Interviewer: The target is a bacterial HMA domain-containing protein: MKSFWQRTTLVLGLVLMSVSALPAQQAYKLRVDGLACPFCAYGVEKKLNAIKGVQRIEVDIATGIVTVTMAEGATLDEATAKQAVKDAGFTLRGFEPMPATHTP

The starting binder is a nanobody, numbered sequentially along its chain: EVQLVESGGGLVQAGGSLRLSCAASGSTVPSELQRWYRQAPGKQRELVASIDKDGNTDYVDSVKGRFTISRDNAENTLYLQMNSLKPEDTAVYYCWDAIIGSIISFYWGQGTQVTVSS

Backbone model:
């Protein structure tokens, strides 16, 4: 009950340091059916904003592409995005991660 | 790129006042709709006040008569005047902006802490 416990504490500390997030923002392209007007964009935004870590949402009505930018260290999974789009009254037809955008 | 930066938060005694500011940079297109939200610990983010491009305002009932949303288009700044503050107003306050161009964009600020002590 001596130095062995102290070595275990050091190993725990090293493990905690290895989970540090990289300084990058993840973005995702969502292909959404049924986006026909600016009013529809508000509905999709409302449901996507309920997802933790959403920082920016850009809706291209002409293409139906919704780009979601997450805060640093946050990610968005497809199942969560699909449910939010469904709750807004639309259908998610595509979900693809974009290359990470680095901030200084 | 549009960035929203809140300021003016702090610690204040119940009954006091604070004025929050949200400075927008990187946009030359007028906002279609601007809002203040707040999030208390362990709660969902809630709408507090809104102002549209024509100057029409709306408020959640719990802040009506105490809070006033306004903006200065020349300074590209959104404000929230908070009077008669109560402990239940304690939260992180976020500004939010909607810009309608060829792309419809929604932006969040980083938040500013407001703490109201009794």
């Amino acid at each position: 009950m001596k130095s062995f416990w102290q070595r275990t504490t050091l190993v725990l500390g090293l493990v905690l340091m290895s989970v540090s997030a990289l300084p990058a923002q993840q973005a995702y392209k969502l292909r959404v059916d049924g986006l026909a007007c600016p009013f529809c964009a508000y509905g999709v935004e409302k449901k996507l904003n309920a997802i933790k870590g959403v920082q920016r949402i850009e809706v291209d009505i002409a293409t139906g592409i919704v780009t979601v930018t997450m805060a640093e260290g946050a990610t968005l999974d497809e199942a969560t995005a699909k449910q939010a789009v469904k709750d807004a009254g639309f259908t998610l037809r595509g979900f693809e991660p974009m290359p990470a955008t680095h901030t200084p | 790129e549009v960035q929203l930066v809140e300021s003016g938060g702090g610690l204040v005694q119940a009954g006091g006042s604070l004025r929050l500011s949200c400075a927008a940079s990187g946009s030359t297109v007028p906002s279609e709709l601007q809002r203040w939200y707040r999030q208390a610990p362990g709660k969902q983010r809630e709408l507090v006040a809104s102002i549209d491009k024509d100057g029409n305002t709306d408020y959640v009932d719990s802040v009506k008569g105490r809070f006033t949303i306004s903006r200065d288009n020349a300074e590209n700044t959104l404000y929230l005047q908070m009077n008669s503050l109560k402990p239940e107003d304690t939260a992180v306050y976020y500004c939010w902006d909607a810009i309608i161009g060829s792309i419809i964009s929604f932006y969040w600020g980083q938040g500013t802490q407001v703490t109201v002590s009794s």

How does it sit?

Designer: Every structure and outcome here is computed rather than measured. CDR3 runs along a target strand, with binder I104, F106 and framework W108 forming backbone hydrogen bonds to target V59, I57 and Q55. Their side chains reach the neighbouring helix. Binder E1 forms a salt bridge with target R56. Each trial makes substitutions in the template, the best design so far, and is compared with it.

Interviewer: Trial 1 is I103→Y/I104→Y/F106→V. I103 lies against target E58 and D60, I104 against target P38, A41 and I61, and F106 against target A41, Y42, E45 and I57. What should this do to binding?

Designer: Probably weaken it greatly. No reliable pose emerges. Enlarging two side chains while shrinking another may spoil the fit.

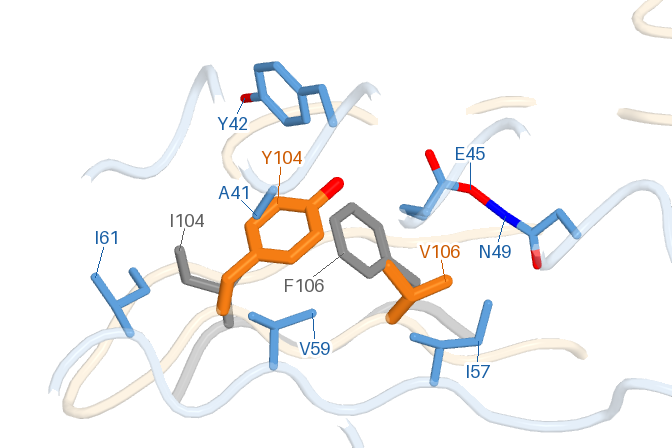
I104→Y/F106→V near target A41, Y42 and I57, with old side chains gray, new ones orange and target residues blue. Dashes in these pictures mark polar contacts in a single prediction; a bond that most other predictions lack is treated as absent in the text.

Interviewer: Is L33→F/I104→L/Y107→K beneficial? Besides I104, it replaces L33, which grazes target Y42, and Y107, which rests on target R56.

Designer: No, it is predicted to be very detrimental, with no dependable placement. Lysine beside arginine could be repulsive, but the effects are inseparable.

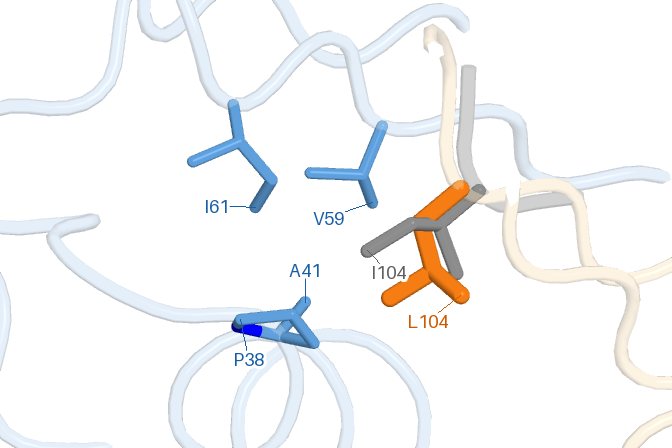
I104→L beside target P38, A41, V59 and I61.

Interviewer: Would L33→R alone, at that light CDR1 contact with target Y42, destabilise the complex?

Designer: No, predicted stability stays about the same. Arginine finds no lasting contact, suggesting this position contributes little. The template stands.

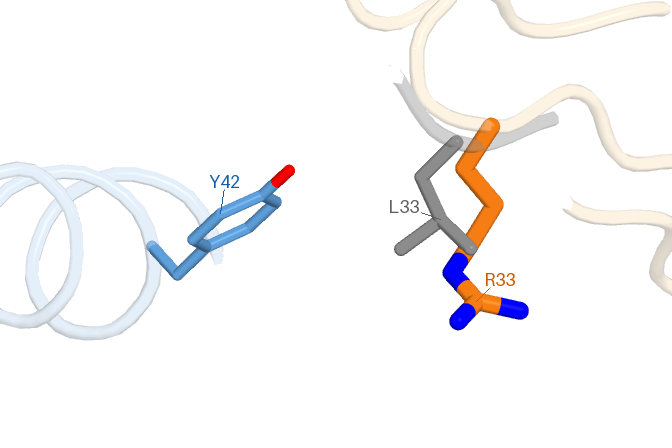
L33→R near target Y42.

Interviewer: Good or bad for binding: E32→V/L33→D/F106→Y? E32 and L33 skim target Y42, while F106 spans target helix and strand.

Designer: Very bad, by prediction, and the pose is uncertain. Tyrosine's hydroxyl may be hard to accommodate there, though the CDR1 substitutions could also matter.

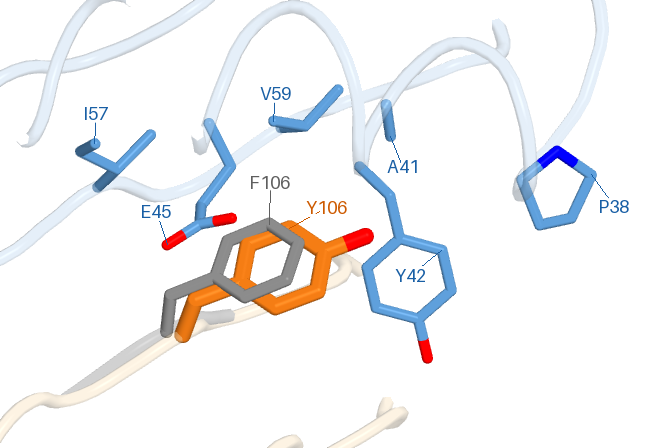
F106→Y among target A41, Y42, E45 and I57.

Interviewer: W96 in CDR3 leans on target E45 and hydrogen-bonds to it. What do you expect from W96→M?

Designer: Probably stronger binding, and it becomes the template. Methionine makes no steady target contact. Binder R45 gains hydrogen bonds to target N49 and the backbone of target V54, while binder W108 loses its bond to N49. Removing the bulky ring may let the framework settle differently.

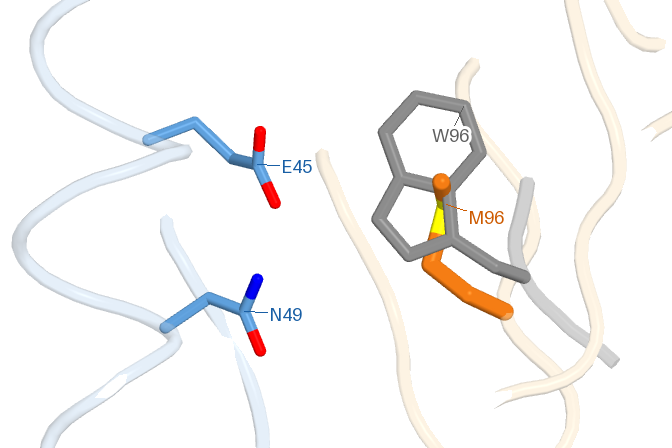
W96→M near target E45 and N49.

Interviewer: Does E32→P/F106→T help? E32 brushes target Y42, and F106 covers target A41 through to I57.

Designer: No, the prediction is much worse, without a trustworthy pose. Threonine offers far less nonpolar surface, and proline could distort CDR1.

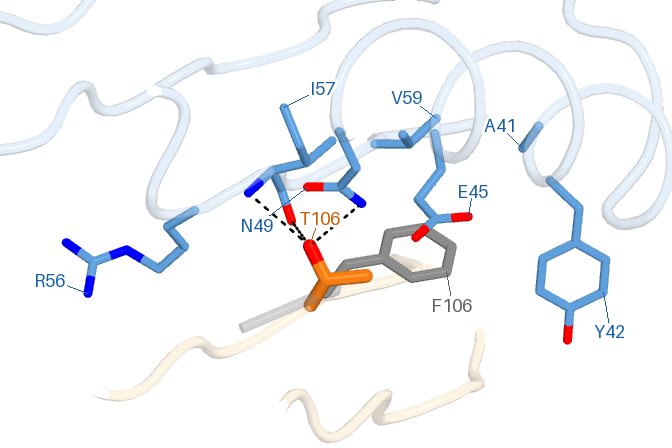
F106→T near target A41, Y42, E45 and I57.

Interviewer: In this template, I103 touches target E58, V59 and D60. Would I103→V destabilise the complex?

Designer: Yes, probably severely. The binder cannot be placed with confidence. Valine is only one carbon smaller, and the contacts don't explain so large an effect.

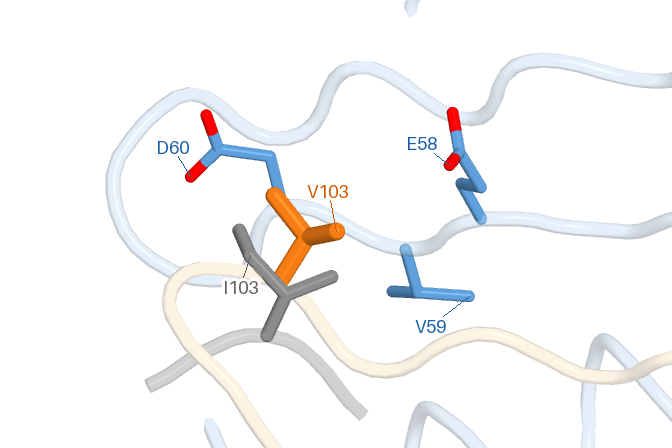
I103→V beside target E58, V59 and D60.

Interviewer: Good or bad: E32→V/I104→P? E32 grazes target Y42, and I104 pairs its backbone with target V59.

Designer: Predicted to be very bad, with the pose unresolved. Proline lacks a backbone NH, so it plausibly disrupts strand pairing, although it is not tested alone.

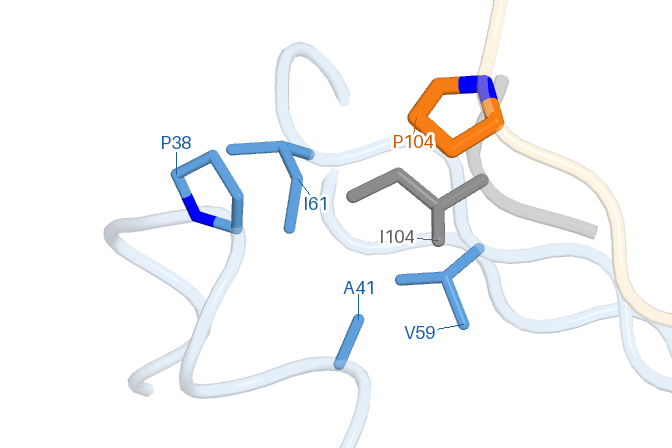
I104→P, overlaid on the template's pose, near target A41, V59 and I61.

Interviewer: What about I103→T/I104→F/F106→E, replacing the hydrophobic residues against target D60, I61 and Y42, respectively?

Designer: Binding probably weakens sharply, and no clear pose forms. Glutamate would bring negative charge near target E45, and phenylalanine may crowd position 104.

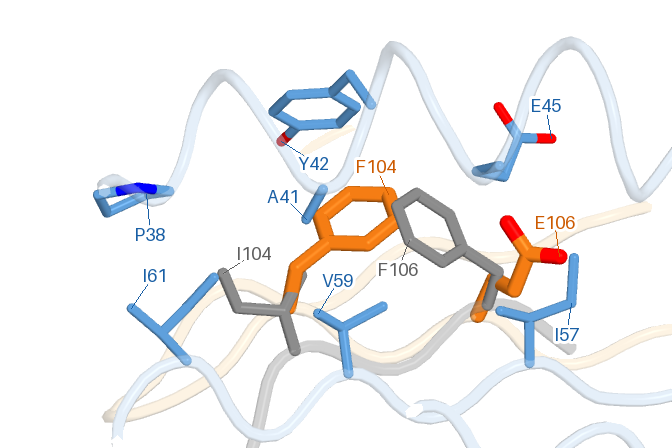
I104→F/F106→E, overlaid on the template's pose, near target A41, E45 and I61.

Interviewer: Is R35→K/I100→G/S105→T beneficial? All three make only glancing contacts: R35 with target E45, I100 with target Y42, and S105 with target I57 and E58.

Designer: No, it is computed to be strongly detrimental, leaving the docking uncertain. Such light contacts don't explain that. Perhaps these residues support CDR3's shape.

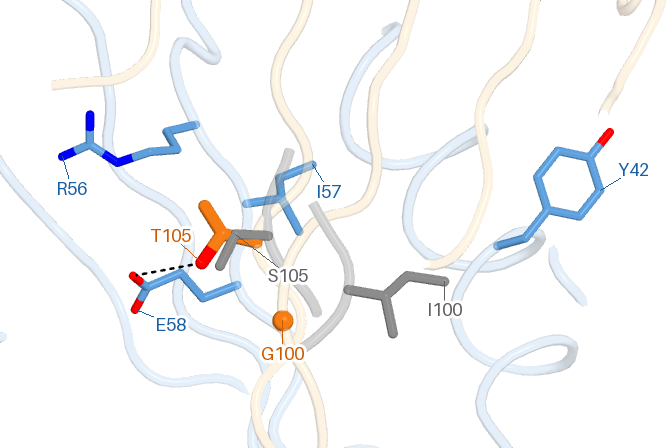
S105→T/I100→G near target Y42, I57 and E58.

Interviewer: I103 and S105 both border target E58. Would I103→K/S105→H destabilise things?

Designer: Yes, likely by a wide margin, with no credible pose. Lysine might seem suited to the acidic target E58 and D60, but histidine could crowd the paired strands.

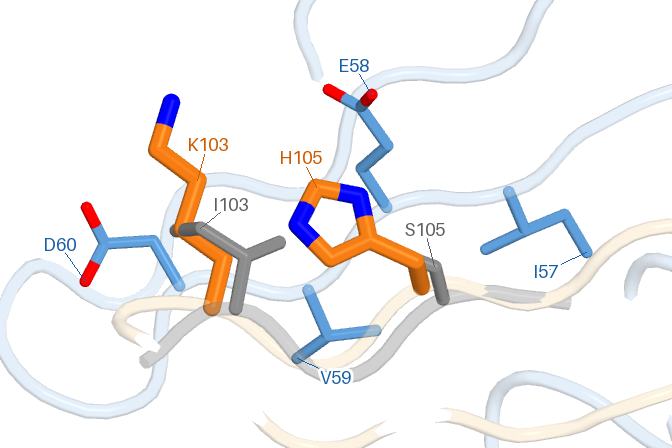
I103→K/S105→H along target I57, E58, V59 and D60.

Interviewer: Good or bad: I104→L alone, where isoleucine meets target P38, A41 and I61?

Designer: Very bad in the prediction, and the pose becomes unreliable. Leucine is equally large and hydrophobic, so shape probably matters. Isoleucine branches at its beta carbon, which favors an extended strand.

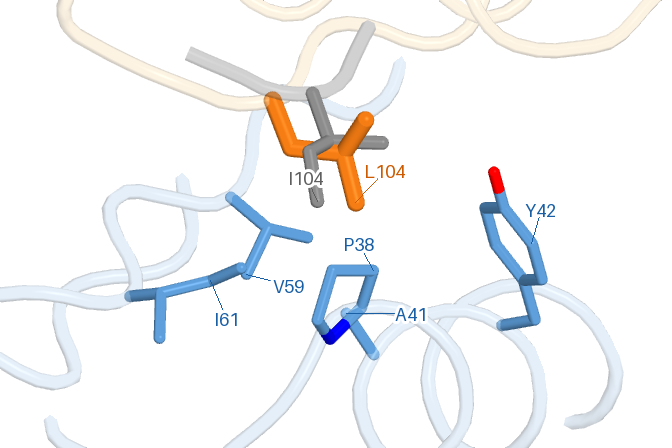
I104→L among target P38, A41, V59 and I61.

Interviewer: What would S105→Y/F106→W do? S105 skims target E58, and F106 sits against target Y42 and I57.

Designer: Probably weaken binding greatly. No convincing pose appears, perhaps because two larger side chains keep the backbones apart.

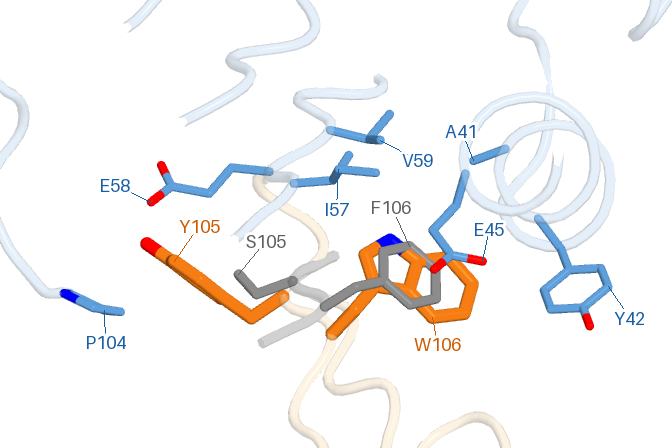
S105→Y/F106→W near target Y42, E45, I57 and E58.

Interviewer: Is I104→W/F106→L/Y107→R an improvement? I104 and F106 share target A41, and Y107 lies on target R56.

Designer: No, it is predicted to be far worse, with no settled placement. Crowding at 104, a lost ring at 106 or repulsion between arginines could each contribute.

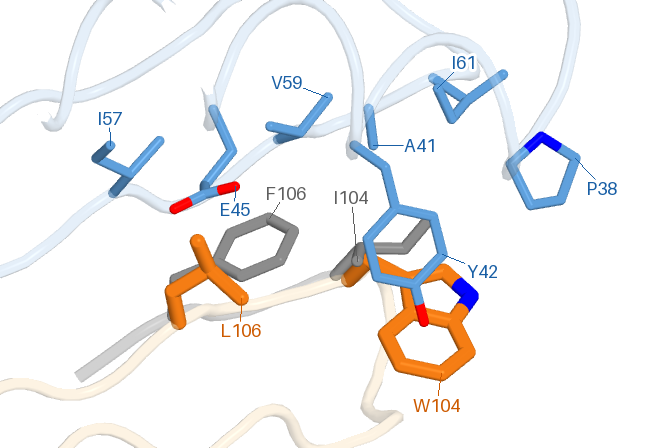
I104→W/F106→L, overlaid on the template's pose, near target A41, Y42 and I61.

Interviewer: Would D54→Y/I103→V/S105→G destabilise the complex? D54 in CDR2 has no regular target contact, I103 lines target E58 to D60, and S105 brushes target I57 and E58.

Designer: No, the complex is likely much more stable, and this becomes the template. Binder Y54 still makes no steady contact, and V103 and G105 keep their predecessors' partners. Binder Y107 now touches and hydrogen-bonds to target E58, while binder V2 gains a backbone hydrogen bond to target R56. Glycine may make room for this. Since I103→V fares badly alone, its companions evidently matter, but their shares are unknown.

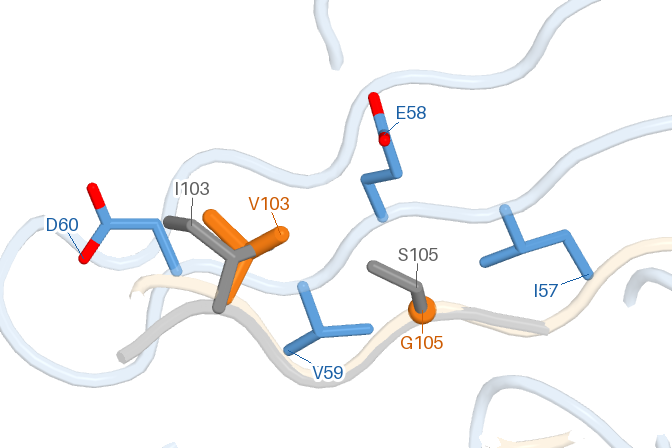
I103→V/S105→G along target I57, E58, V59 and D60.

Interviewer: Good or bad: I100→V/F106→W/Y107→N? I100 grazes target Y42, F106 packs beside it, and Y107 engages target R56 and E58.

Designer: Very bad, as modelled, with no secure pose. Asparagine may be too short to replace tyrosine's contacts, and tryptophan too large for 106.

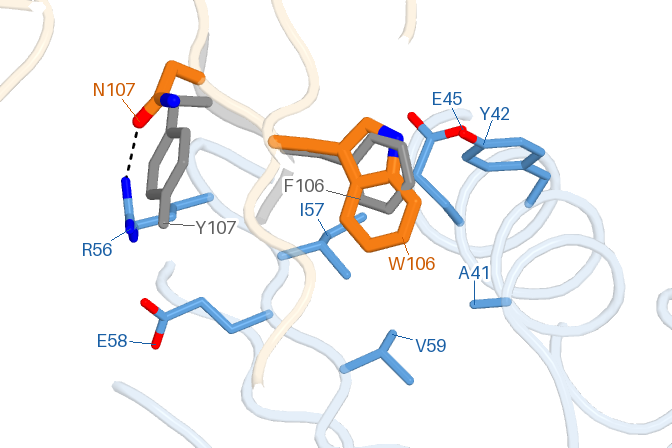
F106→W/Y107→N near target Y42, R56, I57 and E58.

Interviewer: Neither V29 nor S102 consistently touches the target. What do you expect from V29→E/S102→K?

Designer: Probably stronger binding, so both join the template. Neither new residue makes a steady contact, so the contacts leave the gain unexplained.

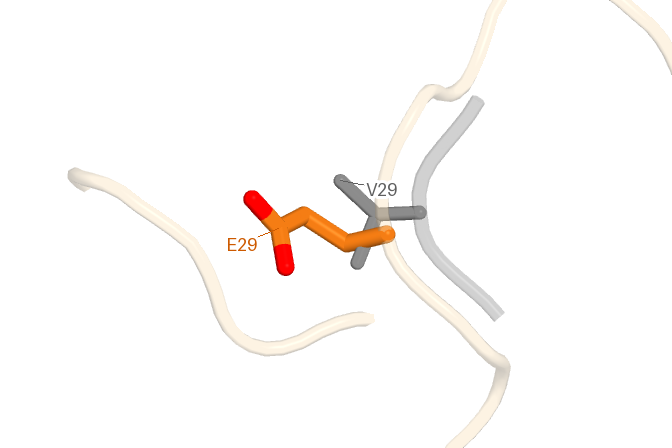
V29→E, with no target residue close enough to draw.

Interviewer: Is L33→I/I104→D/F106→Y beneficial? L33 now has no lasting target contact, while I104 and F106 flank target A41.

Designer: No, it is predicted to be highly detrimental, and the pose is in doubt. Aspartate would put a charge into a nonpolar patch, though it is only one suspect.

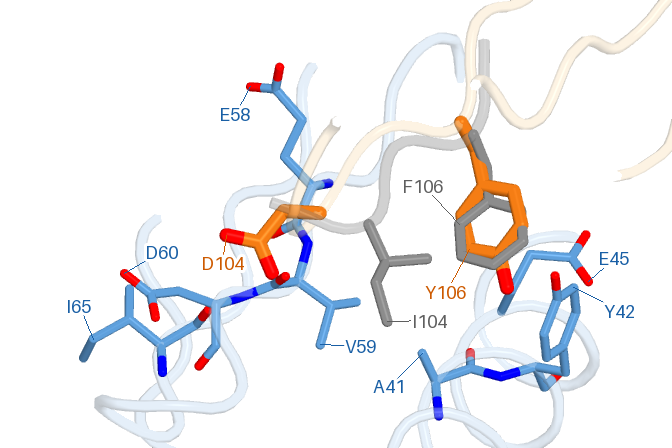
I104→D/F106→Y, overlaid on the template's pose, near target A41, Y42 and V59.

Interviewer: Would I104→V, against target P38, A41 and I61, destabilise the complex?

Designer: No, stability likely stays about the same, and the template is retained. Valine loses target P38 and I61 but keeps A41 and the backbone bond to V59. Set against leucine's result, on an earlier template, this suggests beta branching matters more than reach.

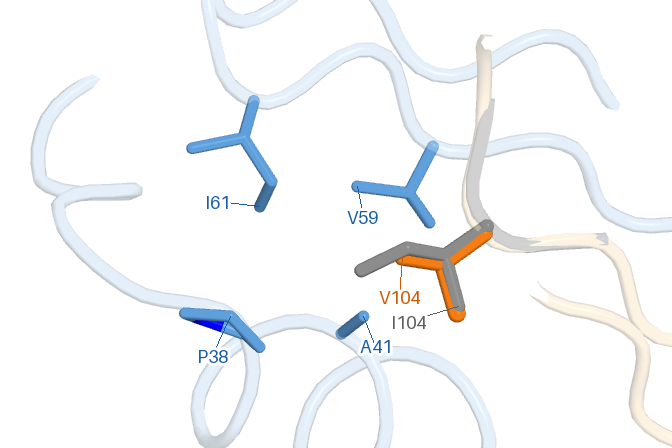
I104→V beside target P38, A41, V59 and I61.

Interviewer: Which design comes out best?

Designer: The one carrying V29→E/D54→Y/W96→M/S102→K/I103→V/S105→G. It has a confidently modelled interface and is predicted to bind far better than the start: EVQLVESGGGLVQAGGSLRLSCAASGSTEPSELQRWYRQAPGKQRELVASIDKYGNTDYVDSVKGRFTISRDNAENTLYLQMNSLKPEDTAVYYCMDAIIGKVIGFYWGQGTQVTVSS

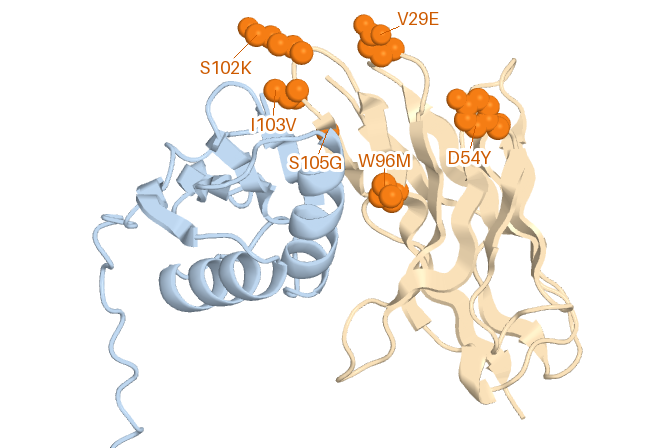
The final complex, with the target pale blue, the binder pale orange and substituted side chains as orange spheres.

Interviewer: What does this target want from a binder?

Designer: The predictions favor an extended strand, with binder 104, 106 and 108 pairing to target V59, I57 and Q55. Position 104 suits a beta-branched hydrophobic residue, isoleucine or valine. Phenylalanine is the safest choice at 106, since every variant replacing it fares badly, although none changes it alone. Tyrosine at 107 serves target R56 and E58, with binder E1, R45 and W108 adding framework contacts.

They also favor methionine over tryptophan at 96, and valine at 103 when accompanied by glycine at 105 and tyrosine at 54. They argue against leucine at 104 and, less certainly because those substitutions come in groups, against rings or charge at 104 and larger side chains at 105.